# Substitutions in a minibinder against an alphaproteobacterial PBP domain-containing protein

The target is a PBP domain-containing protein from Alphaproteobacteria.

Target sequence: MRRLAFPYLLAVLVTWVSIGAPAHAEERLLIIANPAVPVAEMDVNELNRIFMLKRQVWPDGSPVVPVNREASSEERKRFSEKVLGRSMRSLAKYWNQMQFKGFMPPVVQESDEAVTAFVRHVEGAIGYVVAEHPPEGVQVLGEIQ

Starting binder sequence: EAARRYAIRLAQAQLMLKFLRDLREELREERGKEPTEEILREYQAAFQAAYNYLRRLLELLAEEQ

A model of the two together, with the target as the first chain:
Amino acid sequence: MRRLAFPYLLAVLVTWVSIGAPAHAEERLLIIANPAVPVAEMDVNELNRIFMLKRQVWPDGSPVVPVNREASSEERKRFSEKVLGRSMRSLAKYWNQMQFKGFMPPVVQESDEAVTAFVRHVEGAIGYVVAEHPPEGVQVLGEIQ
Amino acid sequence: EAARRYAIRLAQAQLMLKFLRDLREELREERGKEPTEEILREYQAAFQAAYNYLRRLLELLAEEQ
């Protein structure tokens, strides 16, 4: 009586390729505006003009009211660097010069909730918040990555 | 140019005043819901910031007269 055994020569080369790009997604920084603001989207150049007080009225003649987070916040730092292209130190110098000329810096609110409340209630307001979803009572004009 | 700046500041002051009134109304409603101390501090901080901004706008408006 004969038994045949077949040795399996199949070497399964398991190449463990981790093709996960590291997820470097920063939290979403949303550009929010009052629903009465007469624009549907906004680019970085226009945001720069608004927050540097180079544009002070909307197309309908209503006042632009930019709101900043406080200088120590990650939201303010991120917006300043990615949108304004300036360090917080450079911006402090700019605003010292502007205030000397009699210009008011953007109003400051010290939380995303406070920025959202300001934008919800102030008809010319535009600001930025970190949020997963659009806050209630505002429109989203864009997102900063 | 001076007249345009005055008009913009006046409009901003009116918007700040409206915000302060609206925020006070929200706070009144919130107090009826037994809010946390953190929520109350957030309303106070937002009110104080807008109030200080309004005061500065009014000072600038008075200086331009």
């Amino acid at each position: 009586m004969r038994r045949l055994a077949f040795p399996y020569l199949l070497a399964v080369l398991v190449t463990w390729v981790s093709i996960g790009a590291p997820a470097h997604a920063e939290e979403r920084l949303l550009i929010i505006a009052n629903p009465a603001v007469p624009v549907a989207e906004m680019d970085v150049n226009e945001l720069n003009r608004i927050f540097m007080l180079k544009r002070q009225v909307w197309p309908d003649g209503s006042p632009v009211v930019p709101v900043n987070r406080e200088a120590s916040s990650e939201e303010r730092k991120r917006f300043s660097e990615k949108v304004l292209g300036r360090s917080m130190r450079s911006l402090a110098k700019y605003w010292n010069q502007m205030q000397f000329k009699g210009f008011m810096p953007p109003v400051v609110q010290e939380s995303d909730e406070a920025v959202t409340a300001f934008v919800r209630h102030v008809e010319g307001a535009i600001g930025y918040v970190v949020a997963e979803h659009p806050p209630e009572g505002v429109q989203v004009l864009g997102e900063i990555q | 140019e001076a007249a345009r700046r005055y008009a913009i500041r006046l409009a901003q002051a009116q918007l700040m005043l409206k915000f302060l009134r609206d925020l006070r109304e929200e706070l009144r409603e919130e107090r009826g819901k037994e809010p946390t101390e953190e929520i109350l501090r957030e309303y106070q901080a937002a009110f104080q910031a807008a109030y200080n901004y309004l005061r500065r706008l009014l000072e600038l408006l008075a200086e331009e007269q």

All structures and effects described here are computed predictions, and real binding may differ.

## Round 1: A49N

The predicted binding call for A49N is a gain. Ala49, on the binder's second helix, only grazes target Val108 and Gln109, whereas asparagine forms a hydrogen bond to target Glu110. Its amide can donate a hydrogen bond where a methyl group cannot, which plausibly explains the improvement. This variant becomes the baseline.

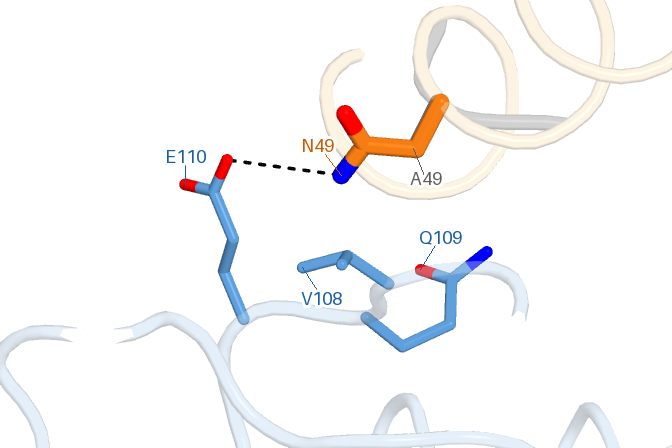
A49N beside Val108, Gln109 and Glu110, with the old side chain in gray, the new one in orange and target residues in blue. Each close-up shows one of several predicted models, with close polar atoms joined by dashes; only those that persist from model to model count as bonds in the text.

## Round 2: Y53M

Computationally, the binder carrying Y53M binds less favorably than the baseline. Tyr53, on the second helix, rests against target Met104, Pro106 and Val107 and hydrogen bonds to the backbone of Pro105. Methionine keeps only the Met104 and Val107 contacts, and new interactions elsewhere do not compensate. A flexible chain probably covers this proline-rich loop less well than a broad ring. Tyr53 stays.

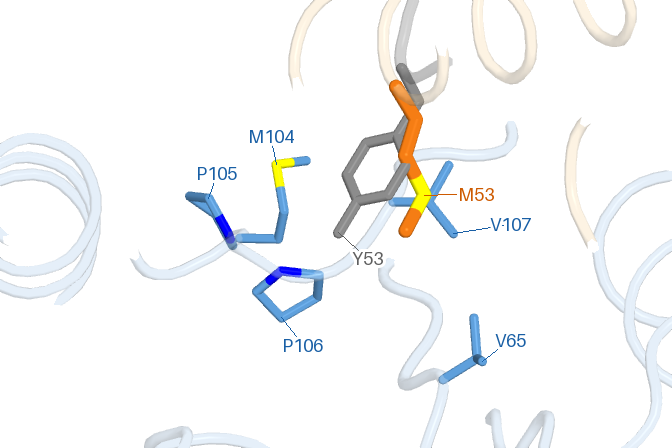
Y53M with target Val65 and the stretch from Met104 to Val107.

## Round 3: P35G

The P35G change is predicted to be roughly neutral for binding. Neither residue in this binder loop makes lasting contact with the target. Binder Ile39 and Tyr43 newly meet target Glu113 and Ala117, respectively, but without clear benefit, and the baseline is unchanged.

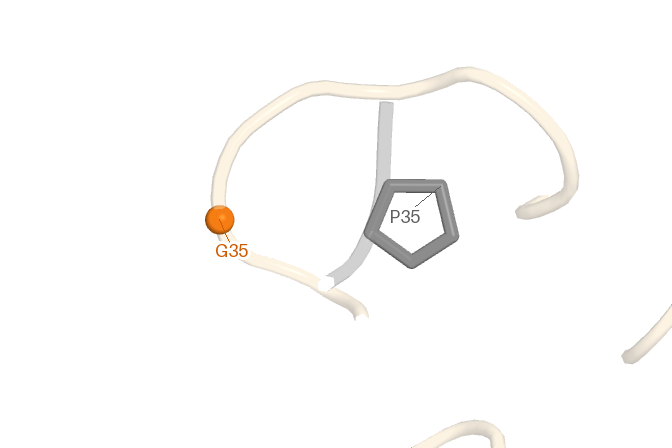
P35G, with the old binder laid onto the new pose and no target residue near enough to draw.

## Round 4: I8G, E26K, E42N and L60F

Once I8G, E26K, E42N and L60F are introduced, the modelled interaction weakens sharply. No reliable placement of the binder emerges, so only the former contacts are known. Binder Ile8 lay against target Gln56 and Val57, Glu26 hydrogen bonded to His121, Glu42 sat near the like-charged Glu113, and Leu60 met Met104. Glycine removes a packing side chain and tends to destabilize helices, but no single substitution can be blamed. The set is discarded.

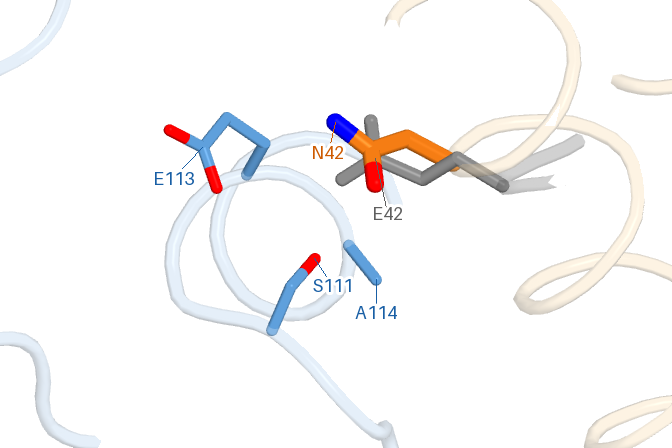
E42N near target Ser111, Glu113 and Ala114.

## Round 5: D22E, E42H, N49A and R56Q

For D22E, E42H, N49A and R56Q together, the computed call is a large loss. Binder residue 22 still hydrogen bonds to target His121, and residue 56 still meets Met104. Binder His42 removes a charge repulsion but only brushes target Ser111 and Glu113, while Ala49 gives up the bond to Glu110. That reversal of round 1 may contribute, although the contacts do not account for so large a decline. None is kept.

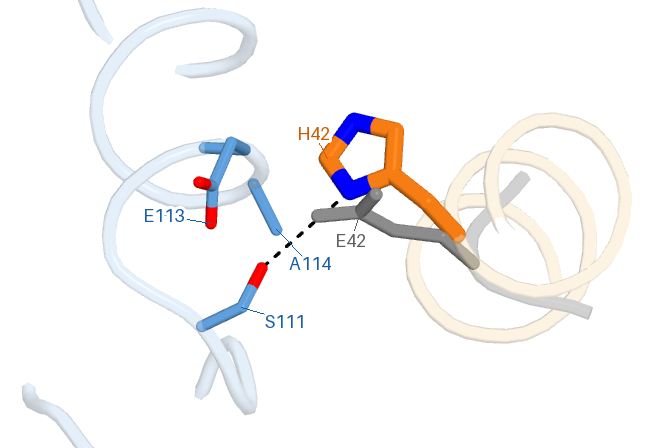
E42H alongside target Ser111, Glu113 and Ala114.

## Round 6: F19H

With F19H, the binder is predicted to bind far less favorably than the baseline. Phe19, on the first helix, nestles among target Phe118, His121 and Val122. Histidine loses the His121 contact, and the binder shifts toward target Pro63. Binder Leu15 leaves target Val122, and binder Lys18 and Asp22 lose their contacts with His121. A smaller, more polar ring evidently suits this largely hydrophobic patch poorly, and Phe19, which seems to position its neighbors, is retained.

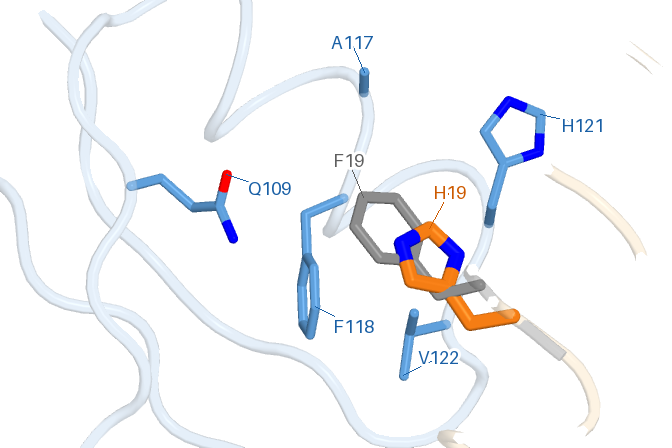
F19H among target Ala117, Phe118, His121 and Val122.

## Round 7: E26D, P35G, E42K and R56Q

The combination of E26D, P35G, E42K and R56Q is expected to help binding. On the second helix, Lys42 replaces an acid that lay close to target Glu113, forming a salt bridge with that residue and also contacting Ser111. Binder Asp26 preserves the hydrogen bond to target His121, Gln56 stays against Met104, and Gly35 remains out of contact. Binder Phe19 and Tyr43 now reach target Ala117, and Ile39 reaches Glu113.

Turning repulsion into attraction is the most appealing explanation, but E42K is not tested alone, so the credit belongs to the group. All four enter the baseline, where binder Asn49 now only skims target Glu110 and its neighbors.

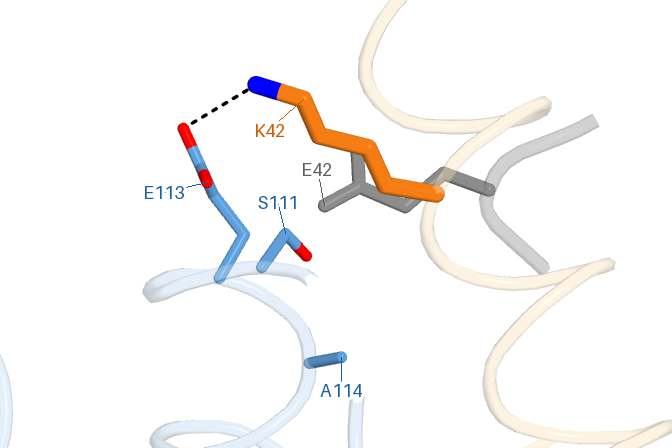
E42K facing target Ser111, Glu113 and Ala114.

## Round 8: D22N, L23P, A46R and N49Q

After D22N, L23P, A46R and N49Q are introduced, the predicted interaction becomes much weaker, with no trustworthy binding arrangement. Previously, binder Asp22 met target His121, while Leu23 and Asn49 made only glancing contacts. Binder Ala46 sat against target Ala114 and made a backbone hydrogen bond to Gln109. Arginine may crowd that close approach, and proline may disrupt the first helix, but these effects cannot be separated. The baseline stands.

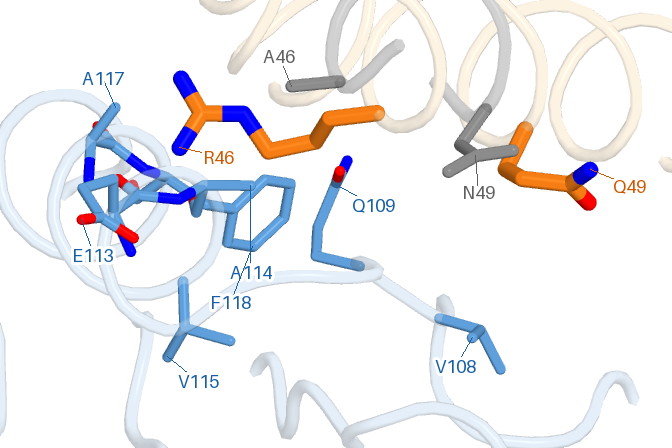
A46R and N49Q, laid onto the earlier pose, with target residues including Val108, Gln109 and Ala114.

## Round 9: L15F, D22T, I39F and K42R

The modelled call for L15F, D22T, I39F and K42R is a heavy loss. Binder Phe15 extends beyond target Val122 to Pro63, Val65 and Glu123, and Thr22 still meets His121. Binder Phe39 loses touch with target Glu113, while Arg42 keeps the salt bridge but leaves Ser111.

Binder Lys18 gains a salt bridge to target Glu123, yet both it and Asp26 lose their hydrogen bonds to His121, and binder Tyr43 leaves target Ala117. The broader contact at position 15 apparently cannot offset these losses, and the set is dropped.

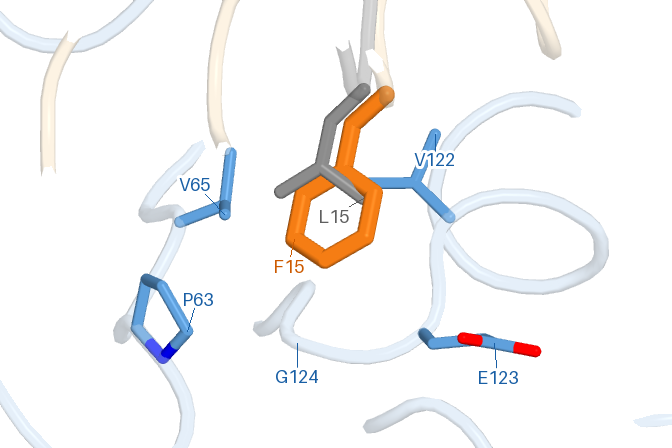
L15F near target Pro63, Val65, Val122 and Glu123.

## Round 10: R9N, F19V, D26K and A45V

In the calculations, the binder bearing R9N, F19V, D26K and A45V binds far less favorably than the baseline, and its position is uncertain. Binder Arg9 had hydrogen bonded to the backbone of target Gly102 and Asp26 to His121, while Ala45 grazed Gln109. Valine probably cannot fill the space Phe19 occupied against target Phe118 and Val122. That fits round 6, though the other substitutions may share the blame. None is carried forward.

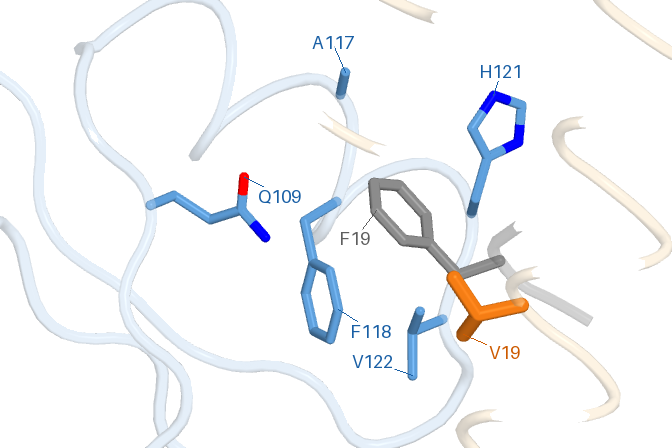
F19V with target Ala117, Phe118, His121 and Val122.

## Round 11: D22E

The D22E change is computed to have little effect on binding. Asp22, on the first helix, already lies against target His121, and the longer glutamate adds a hydrogen bond to it. An extra polar contact need not bring a net gain, perhaps because it replaces bonds to water. Asp22 remains.

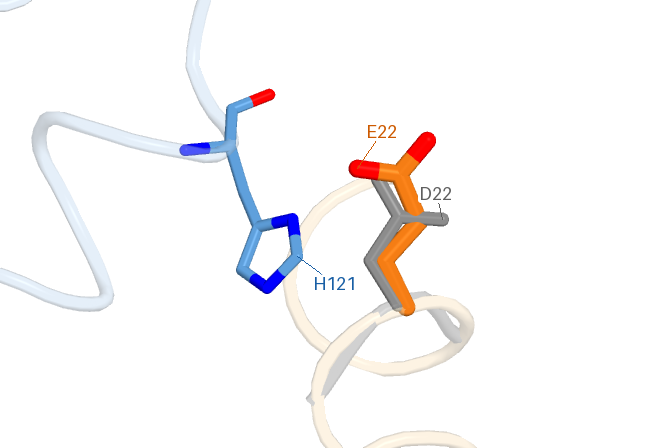
D22E next to target His121.

## Round 12: L15A, L40E, Y53F and L60E

With L15A, L40E, Y53F and L60E in place, the predicted interaction persists essentially unaltered. Binder Ala15 meets target Val65 instead of Val122, residue 40 stays clear of the target, and Glu60 retains only faint contact with Met104. Binder Phe53 keeps target Met104 and Val107 but loses Pro106 and the hydrogen bond to Pro105.

Methionine lost the same contacts in round 2 and fared worse, suggesting that the aromatic ring matters more than the hydroxyl. However, binder Arg4 may be compensating through new contacts with target Gln56, Phe103 and the backbone of Leu53. The baseline is retained.

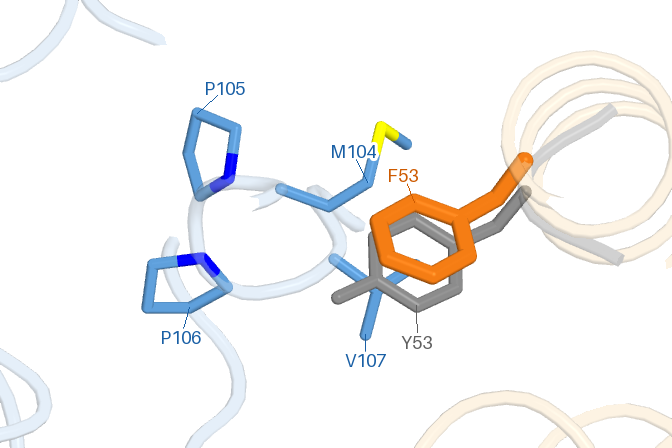
Y53F beside target Met104, Pro105, Pro106 and Val107.

## Round 13: R5H, A11K, K42R and N49H

The predicted call for R5H, A11K, K42R and N49H is a substantial loss. Binder His5 loses a marginal contact with target Gly102, while Lys11 meets Pro63 more fully and His49 contacts Val108 and hydrogen bonds to Glu110. Binder Arg42 again keeps the bridge to target Glu113 but leaves Ser111, and Ala46 parts from Ala114. These modest changes do not explain the size of the decline. The variant is set aside.

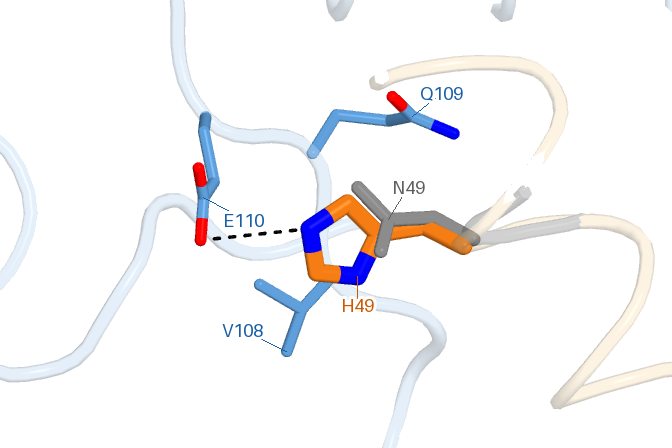
N49H with target Val108, Gln109 and Glu110, the old binder laid onto the new pose.

## Round 14: F19E, D26E, Y43R and A45V

Computationally, the binder with F19E, D26E, Y43R and A45V compares very unfavorably with the baseline and has no dependable placement. Binder Phe19 and Tyr43 both rested on target Ala117, and both become charged. Burying glutamate beside target Phe118 and Val122 would probably be especially costly. Any effect of lengthening binder Asp26 at target His121, or enlarging Ala45 near Gln109, cannot be distinguished. The baseline holds.

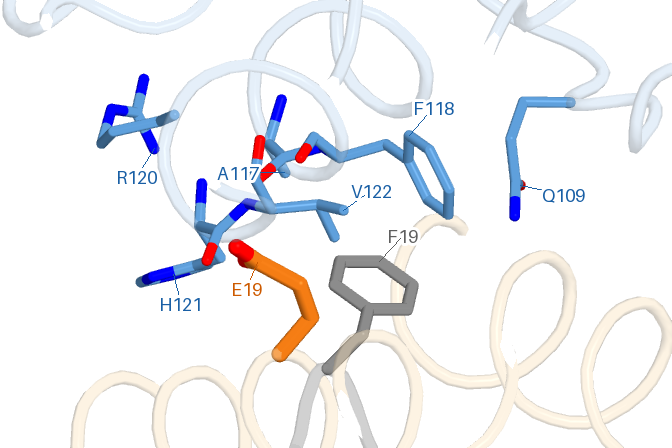
F19E, laid onto the earlier pose, with target residues including Ala117, Phe118, His121 and Val122.

## Round 15: R5P, A11W, Y53I and L57I

Together, R5P, A11W, Y53I and L57I are expected to hurt binding severely, leaving the complex poorly defined. Binder Arg5 and Ala11 had only brushed target Gly102 and Pro63, whereas Tyr53 and Leu57 both pressed on Met104. Losing the ring at position 53 may matter, as may a proline or bulky tryptophan in the first helix, but no cause is isolated. The set is not adopted.

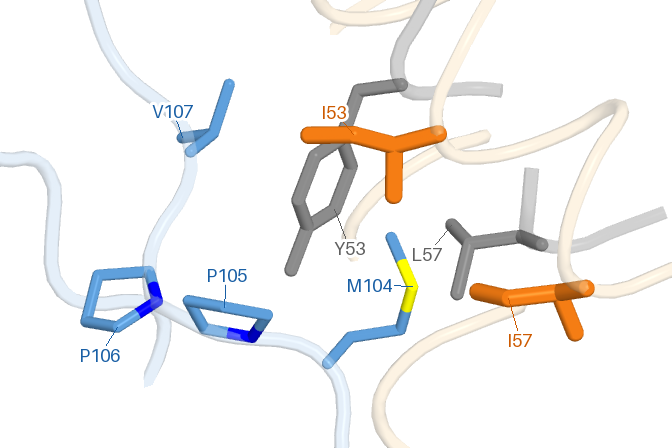
Y53I and L57I, laid onto the earlier pose, with target Met104 to Val107.

## Round 16: L23I

Once L23I is introduced, the modelled interaction stays about as strong. Leu23, on the first helix, grazes target Ala117, and isoleucine also grazes His121, while binder Phe19 loses its Ala117 contact. This peripheral position seems to accept either hydrophobic shape. Leu23 is kept.

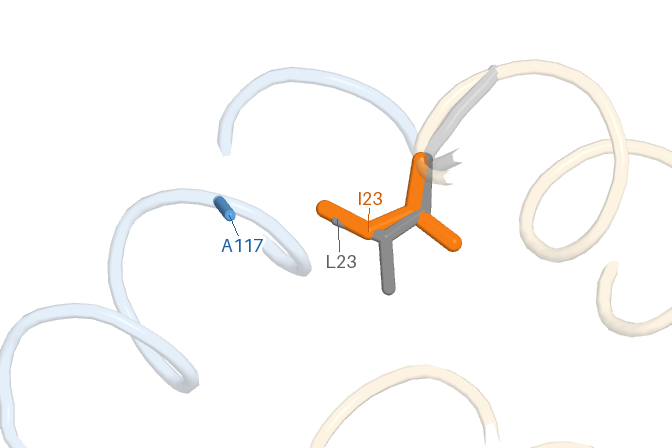
L23I near target Ala117.

## The resulting design and the target's preferences

The best design is the baseline from round 7, carrying E26D, P35G, E42K, A49N and R56Q. It is predicted to bind better than the starting design, with a confidently modelled interface.

Final binder sequence: EAARRYAIRLAQAQLMLKFLRDLREDLREERGKEGTEEILRKYQAAFQNAYNYLRQLLELLAEEQ

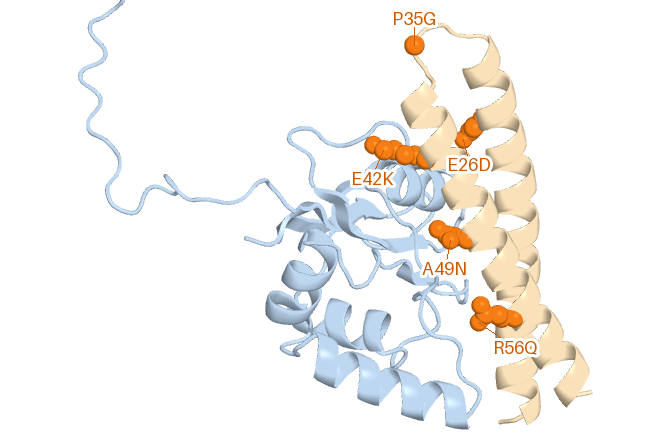
The final complex, with the target in pale blue, the binder in pale orange and side chains that differ from the start as orange spheres.

The predictions favor an aromatic side chain on each binder helix. Phenylalanine at position 19 fits against target Ala117, Phe118, His121 and Val122, flanked by binder Leu15 and Met16. Tyrosine at position 53 covers the target loop from Met104 to Val107, with binder Gln56, Leu57 and Leu60 also meeting Met104. Phenylalanine may serve at 53, although it appears only in combination.

Around these anchors, the favored design places acids at binder positions 22 and 26 beside target His121, lysine at 42 opposite Glu113, a small residue at 46 against Ala114, and asparagine at 49 near Glu110. Binder Arg9 and Lys18 hydrogen bond to the target backbone at Gly102 and His121. Of these choices, only Asn49 shows a predicted gain on its own.

The predictions argue against histidine at position 19 and methionine at 53. Less directly, since the evidence comes from combined substitutions, they discourage small or charged residues at 19, lysine at 26, arginine at 42, bulk at 46 and proline within the first helix.